# Antibody design against a PEGA domain-containing protein

A lone phenylalanine is the only aromatic residue at this site on a PEGA domain-containing protein from a Gemmatimonadota bacterium. Around it lie strands rich in aliphatic side chains and loops bearing several acidic ones.

Target sequence: MSLRRSIKTAALLGIALLAGCGSKQKVSVRTDPIGAEVYMQRRGELEINAKVKGIPGRITANAFEEDFRLIGNAPVEYEFDLSEKDVGIDTPEGSGNIVRHYKEGTIRVERAGYESVVRPVYFSGGTVSLTITLVPLSED

Starting antibody Fv: VH: QVQLVQSGSELKKPGASVKVSCKASEYTFTDYFINWVKQAPGQGFEWMGWIYPKLEVTTYAQGFTGRFVFSLDTSVSTAYLQISSLKAEDTATYYCANDFFGPSDYWGQGTTVTVSS VL: DVVMTQTPPSLPVNPGEPASISCRSSQSVPNNFFFGSLHWYLQKPGQSPQLLIYKASDRASGVPDRFSGSGSGTDFTLKISWVEAEDVGVYFCSQYRALRTTFGGGTKLEIK

Backbone model:
Amino acid sequence: MSLRRSIKTAALLGIALLAGCGSKQKVSVRTDPIGAEVYMQRRGELEINAKVKGIPGRITANAFEEDFRLIGNAPVEYEFDLSEKDVGIDTPEGSGNIVRHYKEGTIRVERAGYESVVRPVYFSGGTVSLTITLVPLSED
Amino acid sequence: QVQLVQSGSELKKPGASVKVSCKASEYTFTDYFINWVKQAPGQGFEWMGWIYPKLEVTTYAQGFTGRFVFSLDTSVSTAYLQISSLKAEDTATYYCANDFFGPSDYWGQGTTVTVSS
Amino acid sequence: DVVMTQTPPSLPVNPGEPASISCRSSQSVPNNFFFGSLHWYLQKPGQSPQLLIYKASDRASGVPDRFSGSGSGTDFTLKISWVEAEDVGVYFCSQYRALRTTFGGGTKLEIK
Repeated sequence: MSLRRSIKTAALLGIALLAGCGSKQKVSVRTDPIGAEVYMQRRGELEINAKVKGIPGRITANAFEEDFRLIGNAPVEYEFDLSEKDVGIDTPEGSGNIVRHYKEGTIRVERAGYESVVRPVYFSGGTVSLTITLVPLSED
Repeated sequence: QVQLVQSGSELKKPGASVKVSCKASEYTFTDYFINWVKQAPGQGFEWMGWIYPKLEVTTYAQGFTGRFVFSLDTSVSTAYLQISSLKAEDTATYYCANDFFGPSDYWGQGTTVTVSS
Repeated sequence: DVVMTQTPPSLPVNPGEPASISCRSSQSVPNNFFFGSLHWYLQKPGQSPQLLIYKASDRASGVPDRFSGSGSGTDFTLKISWVEAEDVGVYFCSQYRALRTTFGGGTKLEIK
């Protein structure tokens, strides 16, 4: 039996468009030497918008985090919306959607033969820029 | 019938790592949260958090925000719990369980991790 | 966080007798599926937990009518109309709220 459900994501997109002006984040990472793999993990808060048995409601849930994802090889720029409305859910009990609100993240930089670098980043819109000098691993 | 099948029990030394798998079948993997739950010997349950495959986002309970990592391989409908820098206090049976804004309907059979010298 | 207080911690009972287990939440439970729900589980010896009751009073698939849940607000009860030998194990209440789960301490049901 399939448990898949179809979802409509209407009205709130209009609200997000109005509230979304100036709500983009860009992360720029440069390394020396160039070409290091750059991974990013984003973290934030979930907002759930739901209608259960005809009664609408909204919950701001606790913090969430994503897996680290490769965003490219340095130099790299990665741009995303600070708020992302996701495909919602429709069930016999009700319907709803999830909105991710990104607040902060972690950059991890890796290159064979070099020590990994981990740096926190905070999202407030605009551009966050990192310049990282990699340290070679000791060879014996 | 919905199934969550976990990897086999493991004996580990302190400081090692372990990766527990939880393979889902007979339902759309991305539609459901996968929760991880710890049950230490002779104790009740501690909710460790969840991963949501549709969005690939996680939430960790307080106390499980460091050495514990949830991950996915959606191509094989499998969730993973990785525990690094294992300590004796990590000795427990770990369960995966699915849910969708409600009760955990289906639980894996449990994976016992024993950490001893 | 929500605190779930479950009583009694141990419940010896003769076969055929009724049993009652209490669960109290530190916060009111609305019992809707997005905003907070009270559930009951049974873990039989050597097994993983199985869902018995969800949203305080709804029986999960395959659960006999002798199991019933009741309550509202902060006080909830699981009742077994008559206990059978297969009912031995540890019963847990839990609350799902704001994407987080909290478990009660458990009630070990034993045959006298």

All structures and binding outcomes here are computed predictions, untested by experiment. Residues are numbered sequentially along each chain, without an antibody numbering scheme. Each design is made from, and compared with, the best so far, called the template.

## 1. Light-chain L99F

Q: Light-chain Leu99, in CDR-L3, rests against target Ile48 and Ala61. Does L99F raise, lower or preserve binding?

A: It lowers predicted binding sharply. No reliable pose emerges, so the new contacts are unknown. The ring may be too bulky for a space that suits leucine.

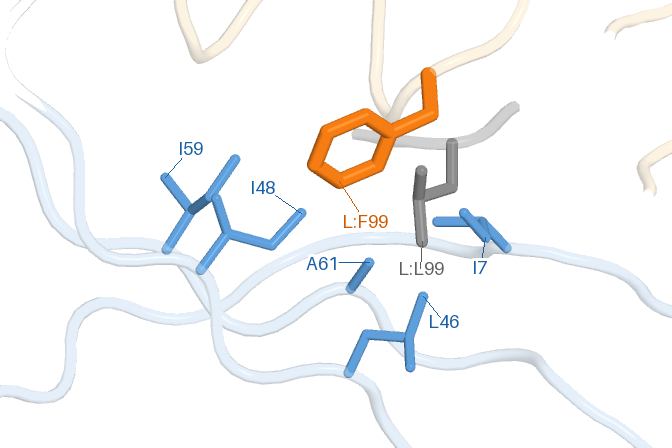
Light-chain L99F near target Ile48, Ile59 and Ala61, with the old side chain gray, the new one orange and target residues blue. Each close-up shows one of several predicted models, with close polar atoms joined by dashes; the text goes by what most predictions agree on, which may be fewer bonds.

## 2. Light-chain A98H

Q: Light-chain Ala98 grazes target Ile59, Ala61 and Asn62. Should I expect A98H to boost binding?

A: No, expect little change. Histidine only brushes target Thr60, while light-chain Leu99 gains contact with target Ile59. The larger side chain seems to find room but no useful partner, and alanine stays.

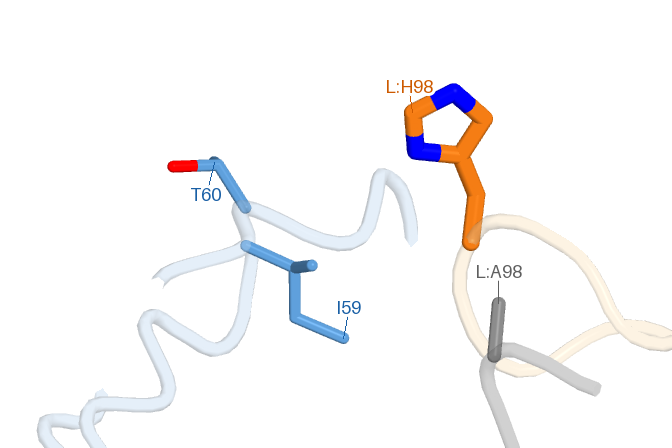
Light-chain A98H beside target Ile59 and Thr60.

## 3. Light-chain F35L

Q: Light-chain Phe35, in CDR-L1, lies against target Gly57, Arg58 and Ile59. What is the impact of F35L on binding strength?

A: Predicted strength is essentially unaffected. Leucine hardly reaches target Arg58 and Ile59, but light-chain Phe34 now meets that arginine and light-chain Ala98 makes a backbone hydrogen bond to target Asn62. These may offset the lost ring. The change is not kept.

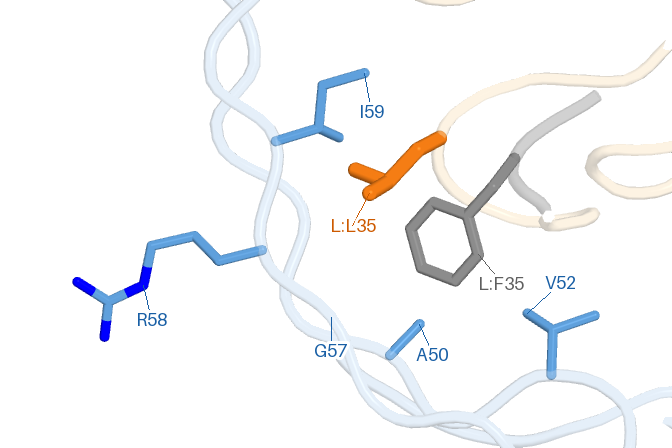
Light-chain F35L with target Gly57, Arg58 and Ile59.

## 4. Heavy-chain E56G

Q: Heavy-chain Glu56, in CDR-H2, forms a salt bridge with target Arg69. How is binding affected by E56G?

A: In the prediction, it isn't, really. The pose shifts, glycine skims target Glu65, Glu66 and Asp67, and light-chain Ala98 gains a backbone hydrogen bond to target Asn62. Removing an acid near that acidic stretch may balance the lost bridge. The template stands.

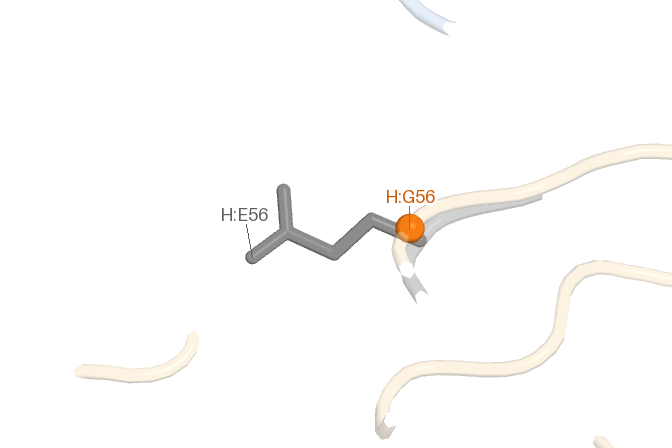
Heavy-chain E56G, with the old binder laid onto the new pose and no target residue close enough to draw.

## 5. Heavy-chain Y32P

Q: Heavy-chain Tyr32, in CDR-H1, has no stable target contact. Suppose Y32P were present: would the antibody bind more poorly?

A: No, it is predicted to bind about as well. Proline also lacks a steady partner, which probably explains the tolerance. As the pose shifts, light-chain Phe34 reaches target Thr91 and heavy-chain Leu55 leaves target Ile98. Tyrosine stays.

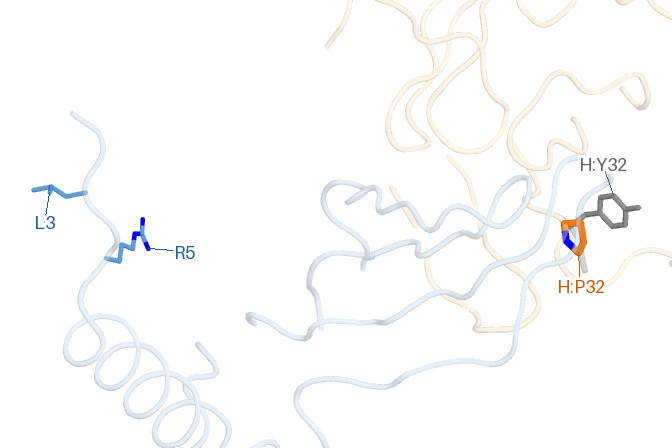
Heavy-chain Y32P with target Leu3 and Arg5.

## 6. Heavy-chain D31Q

Q: Heavy-chain Asp31, in CDR-H1, just brushes target Leu3. Is binding gained or reduced with D31Q?

A: Predicted binding is gained, and this design becomes the template. Glutamine holds no steady contact, but the pose shifts and light-chain Phe34 meets target Ile89. The local contacts do not explain the gain, though shedding a negative charge may help at this acid-rich site.

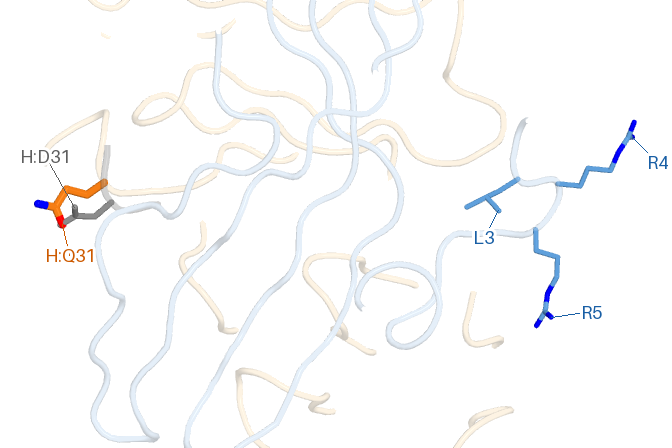
Heavy-chain D31Q with target Leu3, Arg4 and Arg5.

## 7. Heavy-chain Y52G/light-chain F35L

Q: Heavy-chain Tyr52 now only grazes target Ile98, while light-chain Phe35 covers target Ala50, Gly57 and Ile59. Does Y52G/F35L raise, lower or preserve binding?

A: It lowers predicted binding greatly, leaving no dependable pose. Since the earlier template tolerates F35L, suspicion falls on Y52G, which removes a ring and may loosen CDR-H2. That change is not tested alone, however, and the combination could be responsible.

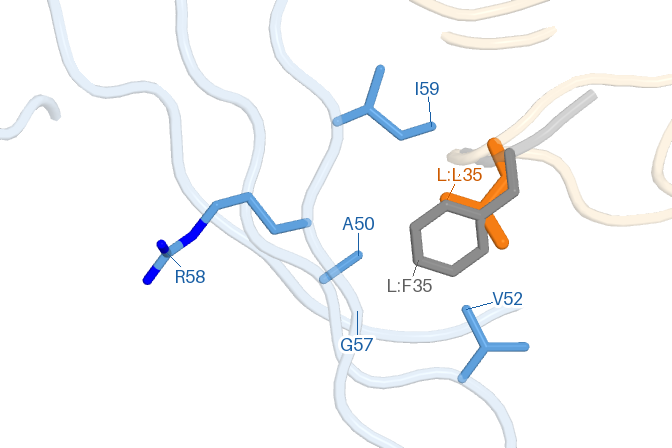
Light-chain F35L, laid onto the earlier design's pose, near target Ala50, Gly57 and Ile59.

## 8. Heavy-chain V57D

Q: Heavy-chain Val57, in CDR-H2, sits against the site's lone aromatic, target Phe64. Should I expect V57D to boost binding?

A: No, expect a steep decline. The complex has no trustworthy pose. Burying a carboxylate against a nonpolar ring is probably costly, and nearby target Glu65 and Glu66 may repel it.

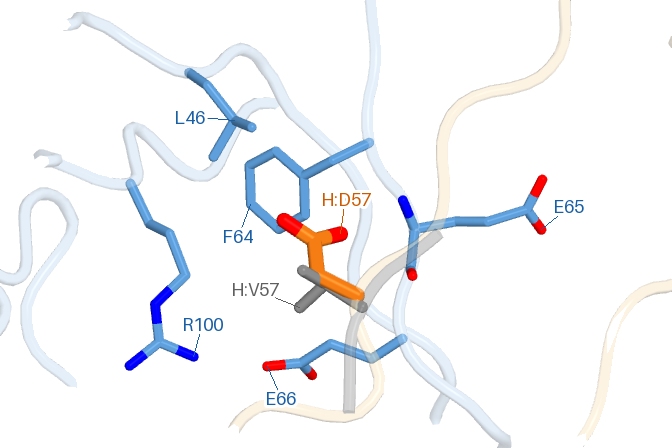
Heavy-chain V57D, laid onto the earlier design's pose, near target Phe64, Glu65 and Glu66.

## 9. Light-chain R100H

Q: Light-chain Arg100, in CDR-L3, leans on target Asn62. What does R100H do to binding strength?

A: Computed strength is about the same. Histidine keeps the contact and adds a hydrogen bond to the asparagine. Such a bond may merely replace one to water, yielding little overall. Arginine stays.

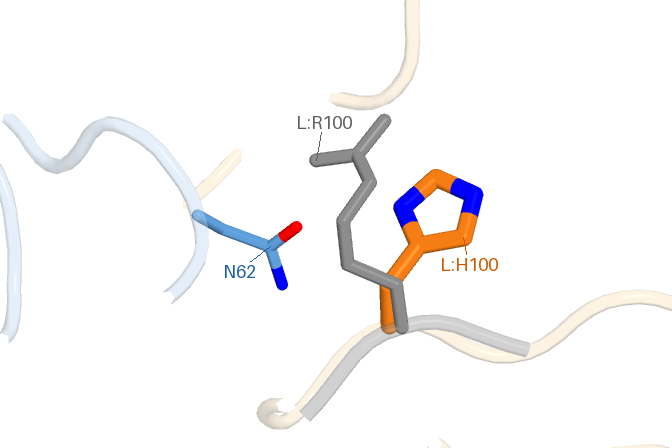
Light-chain R100H beside target Asn62.

## 10. Heavy-chain Y52F/T58S

Q: Heavy-chain Tyr52 grazes target Ile98. Heavy-chain Thr58 makes two hydrogen bonds to the backbone of target Glu65, one through its own backbone. How is binding affected by Y52F/T58S?

A: Positively, in the prediction, and both changes enter the template. Phenylalanine nestles against target Ile89 and Ile98, while serine keeps only the bond between backbones. Dropping the tyrosine hydroxyl plausibly suits the two isoleucines, though neither change can be credited alone.

The pose also shifts. Heavy-chain Gln31 hydrogen-bonds to the backbone of target Asp90, and heavy-chain Tyr32 meets target Thr91 and hydrogen-bonds to target Glu93. Light-chain Asn32, Phe33 and Phe34 lose contact with target Val52, Glu93 and Ile89, respectively.

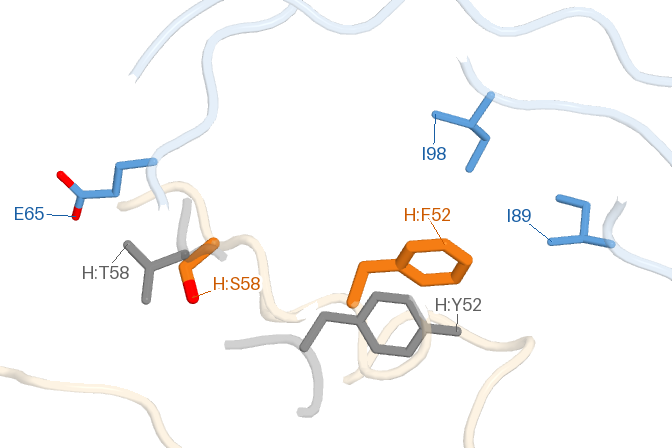
Heavy-chain Y52F/T58S with target Glu65, Ile89 and Ile98.

## 11. Heavy-chain P103S

Q: Heavy-chain Pro103, in CDR-H3, makes no lasting target contact. Suppose P103S were present: would this be a poorer binder?

A: No, it is modelled as about equally good. Serine just reaches target Lys53, and light-chain Ala98 loses a backbone hydrogen bond to target Asn62. The position appears peripheral, and proline stays.

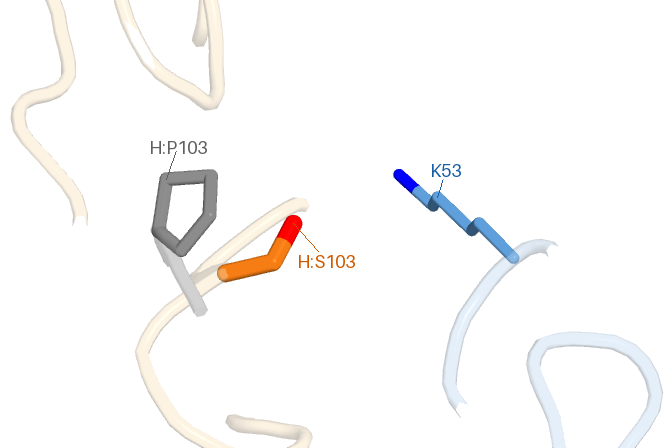
Heavy-chain P103S near target Lys53.

## 12. Heavy-chain V57F

Q: Heavy-chain Val57 still rests on target Phe64. Is binding gained or reduced with V57F?

A: Predicted binding is greatly reduced. The ring touches target Leu46, Phe64, Ile98 and Arg100, so lost contact is not the explanation. It may crowd an area that heavy-chain Trp50 and Leu55 already occupy. Together with V57D, this suggests a need for a side chain both small and nonpolar.

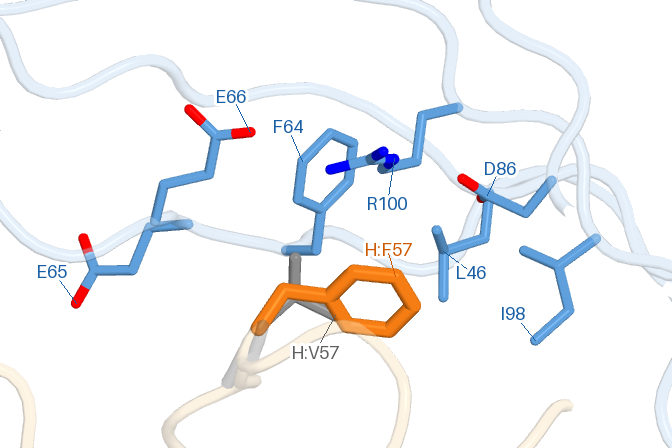
Heavy-chain V57F among target Leu46, Phe64, Ile98 and Arg100.

## 13. Heavy-chain F100H

Q: Heavy-chain Phe100, in CDR-H3, contacts target Val52, Ile89, Thr91, Glu93 and Gly94. Does F100H raise, lower or preserve binding?

A: It roughly preserves predicted binding. Histidine lies against target Asp90 and Thr91, hydrogen-bonding to the aspartate's backbone. Heavy-chain Tyr32 loses its hold on target Thr91 and Glu93, but heavy-chain Phe101 reaches that threonine, and light-chain Phe33 and Phe34 pick up target Pro92 and Asn49, respectively. Gains and losses seem to cancel, and phenylalanine stays.

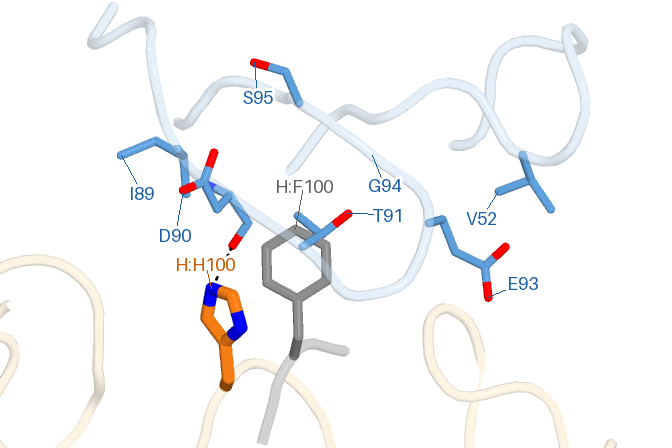
Heavy-chain F100H with target Val52, Ile89, Asp90, Thr91 and Glu93.

## 14. Heavy-chain L55V/S58E

Q: Heavy-chain Leu55 touches target Asp86, Ile98 and Arg100, and heavy-chain Ser58 pairs its backbone with that of target Glu65. Should I expect L55V/S58E to boost binding?

A: No, expect a large decline. In a shifted pose, valine retains only target Ile98 and Arg100, while glutamate loses the backbone bond and skims target Arg5 and Ile7. Heavy-chain Trp50, Thr59 and Tyr60 lose target Leu46, Ala63 and Glu65, respectively, although heavy-chain Val57 gains target Leu46 and heavy-chain Phe100 gains target Ser95.

Repulsion from target Glu65 may break the backbone pairing, but the shorter valine could also contribute.

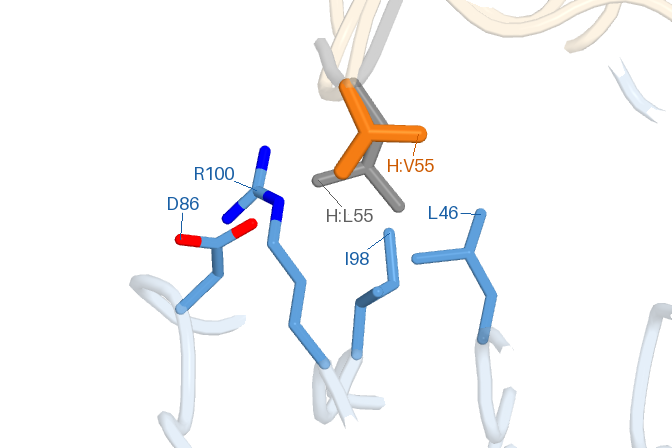
Heavy-chain L55V, with the old binder laid onto the new pose, near target Leu46, Asp86, Ile98 and Arg100.

## 15. Heavy-chain Q31V/light-chain K55R

Q: Heavy-chain Gln31 contacts target Ile89 and Thr91 and hydrogen-bonds to the backbone of target Asp90. Light-chain Lys55, in CDR-L2, brushes target Ile55. What is the impact of Q31V/K55R?

A: Predicted binding strength is essentially unaffected. Valine keeps the packing without the hydrogen bond, and arginine makes the same glancing contact as lysine. The bond therefore seems dispensable in this pairing. Neither change is kept.

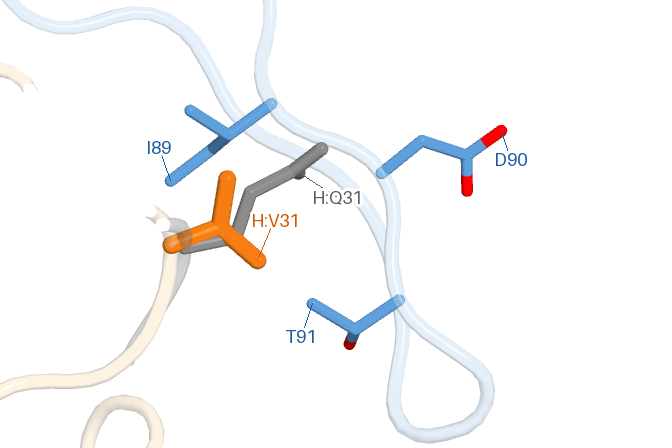
Heavy-chain Q31V beside target Ile89, Asp90 and Thr91.

## 16. Heavy-chain Y32R

Q: Heavy-chain Tyr32 lies against target Thr91 and Glu93, hydrogen-bonding to the latter. How is binding affected by Y32R?

A: Negatively, by prediction. Arginine finds no stable partner, even though its charge complements glutamate. Losing the tyrosine probably matters now because it is engaged, whereas the tolerated Y32P in design 5 replaces a tyrosine with no steady contact.

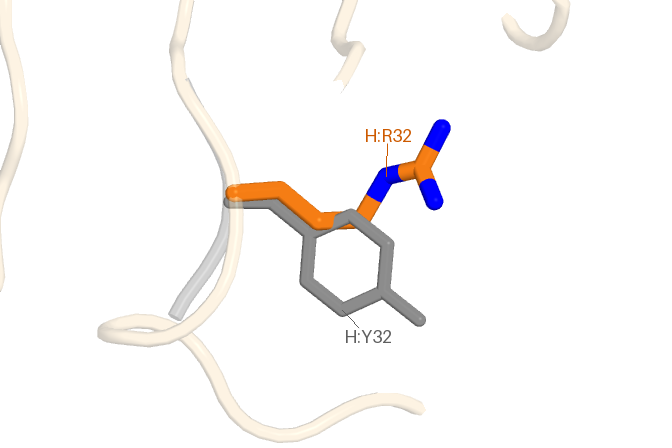
Heavy-chain Y32R, with the old binder laid onto the new pose and no target residue close enough to draw.

## 17. Light-chain F33D

Q: Light-chain Phe33, in CDR-L1, rests on target Val52 and Lys53. Suppose F33D were present: would this be a poorer binder?

A: No, it is predicted to be a better one, and the change is kept. Aspartate has no steady target contact. Heavy-chain Gln31 gains a hydrogen bond to the backbone of target Gly88, while heavy-chain Phe101 leaves target Ile89 and light-chain Phe34 leaves target Ile59. These contacts do not clearly explain the gain. Attraction to target Lys53 is conceivable, but no salt bridge appears.

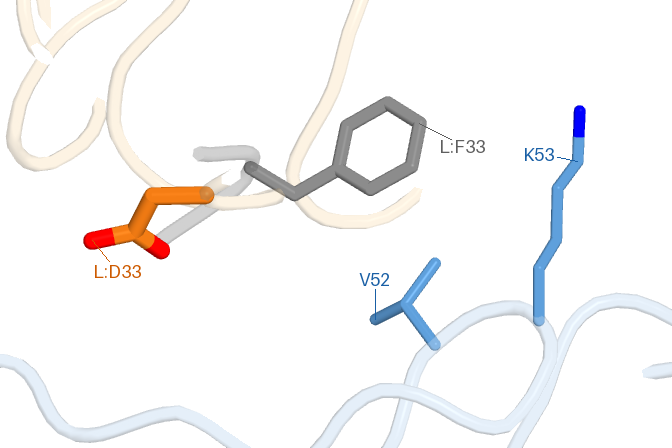
Light-chain F33D with target Val52 and Lys53.

## What this target wants

Design 17 is the best overall, carrying heavy-chain D31Q/Y52F/T58S and light-chain F33D. Its predicted binding is far better than the starting design's, and its interface is confidently modelled.

Final sequences: VH: QVQLVQSGSELKKPGASVKVSCKASEYTFTQYFINWVKQAPGQGFEWMGWIFPKLEVSTYAQGFTGRFVFSLDTSVSTAYLQISSLKAEDTATYYCANDFFGPSDYWGQGTTVTVSS VL: DVVMTQTPPSLPVNPGEPASISCRSSQSVPNNDFFGSLHWYLQKPGQSPQLLIYKASDRASGVPDRFSGSGSGTDFTLKISWVEAEDVGVYFCSQYRALRTTFGGGTKLEIK

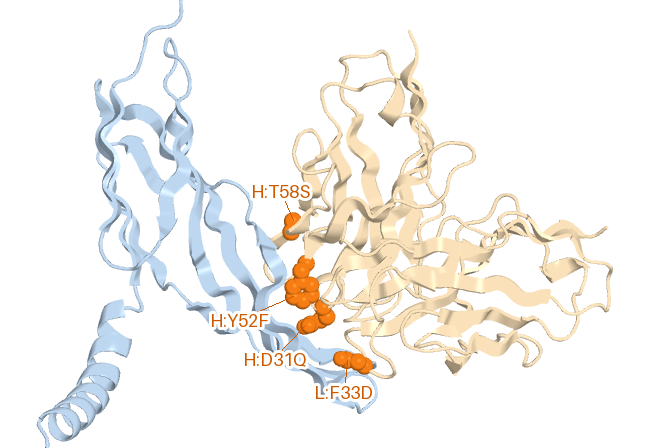
The final complex, with the target pale blue, the binder pale orange and side chains that differ from the start as orange spheres.

The predictions favor nonpolar side chains over the target's aliphatic surface. Heavy-chain Trp50 covers target Leu46, heavy-chain Phe52 spans target Ile89 and Ile98, and heavy-chain Phe100 and Phe101 share target Val52. Light-chain Phe34, Phe35 and Leu99 extend the cover across target Ile48, Ala50, Gly57 and Ile59. There is some latitude, as histidine serves at heavy-chain position 100 and leucine, as a single change, at light-chain position 35.

They also favor uncharged hydrogen-bonding partners: heavy-chain Ser58 and Thr59 along the backbone of target Glu65 and Ala63, and heavy-chain Tyr32 at target Glu93. Heavy-chain position 31 suits a neutral residue, while light-chain position 33 does better with aspartate than with phenylalanine.

The predictions discourage arginine at heavy-chain position 32 and the pairs in designs 7 and 14, both of which alter CDR-H2. Most clearly, they favor modest aliphatic side chains at light-chain Leu99 and at heavy-chain Val57, opposite target Phe64, with no bulky ring at either and no acid in place of the valine.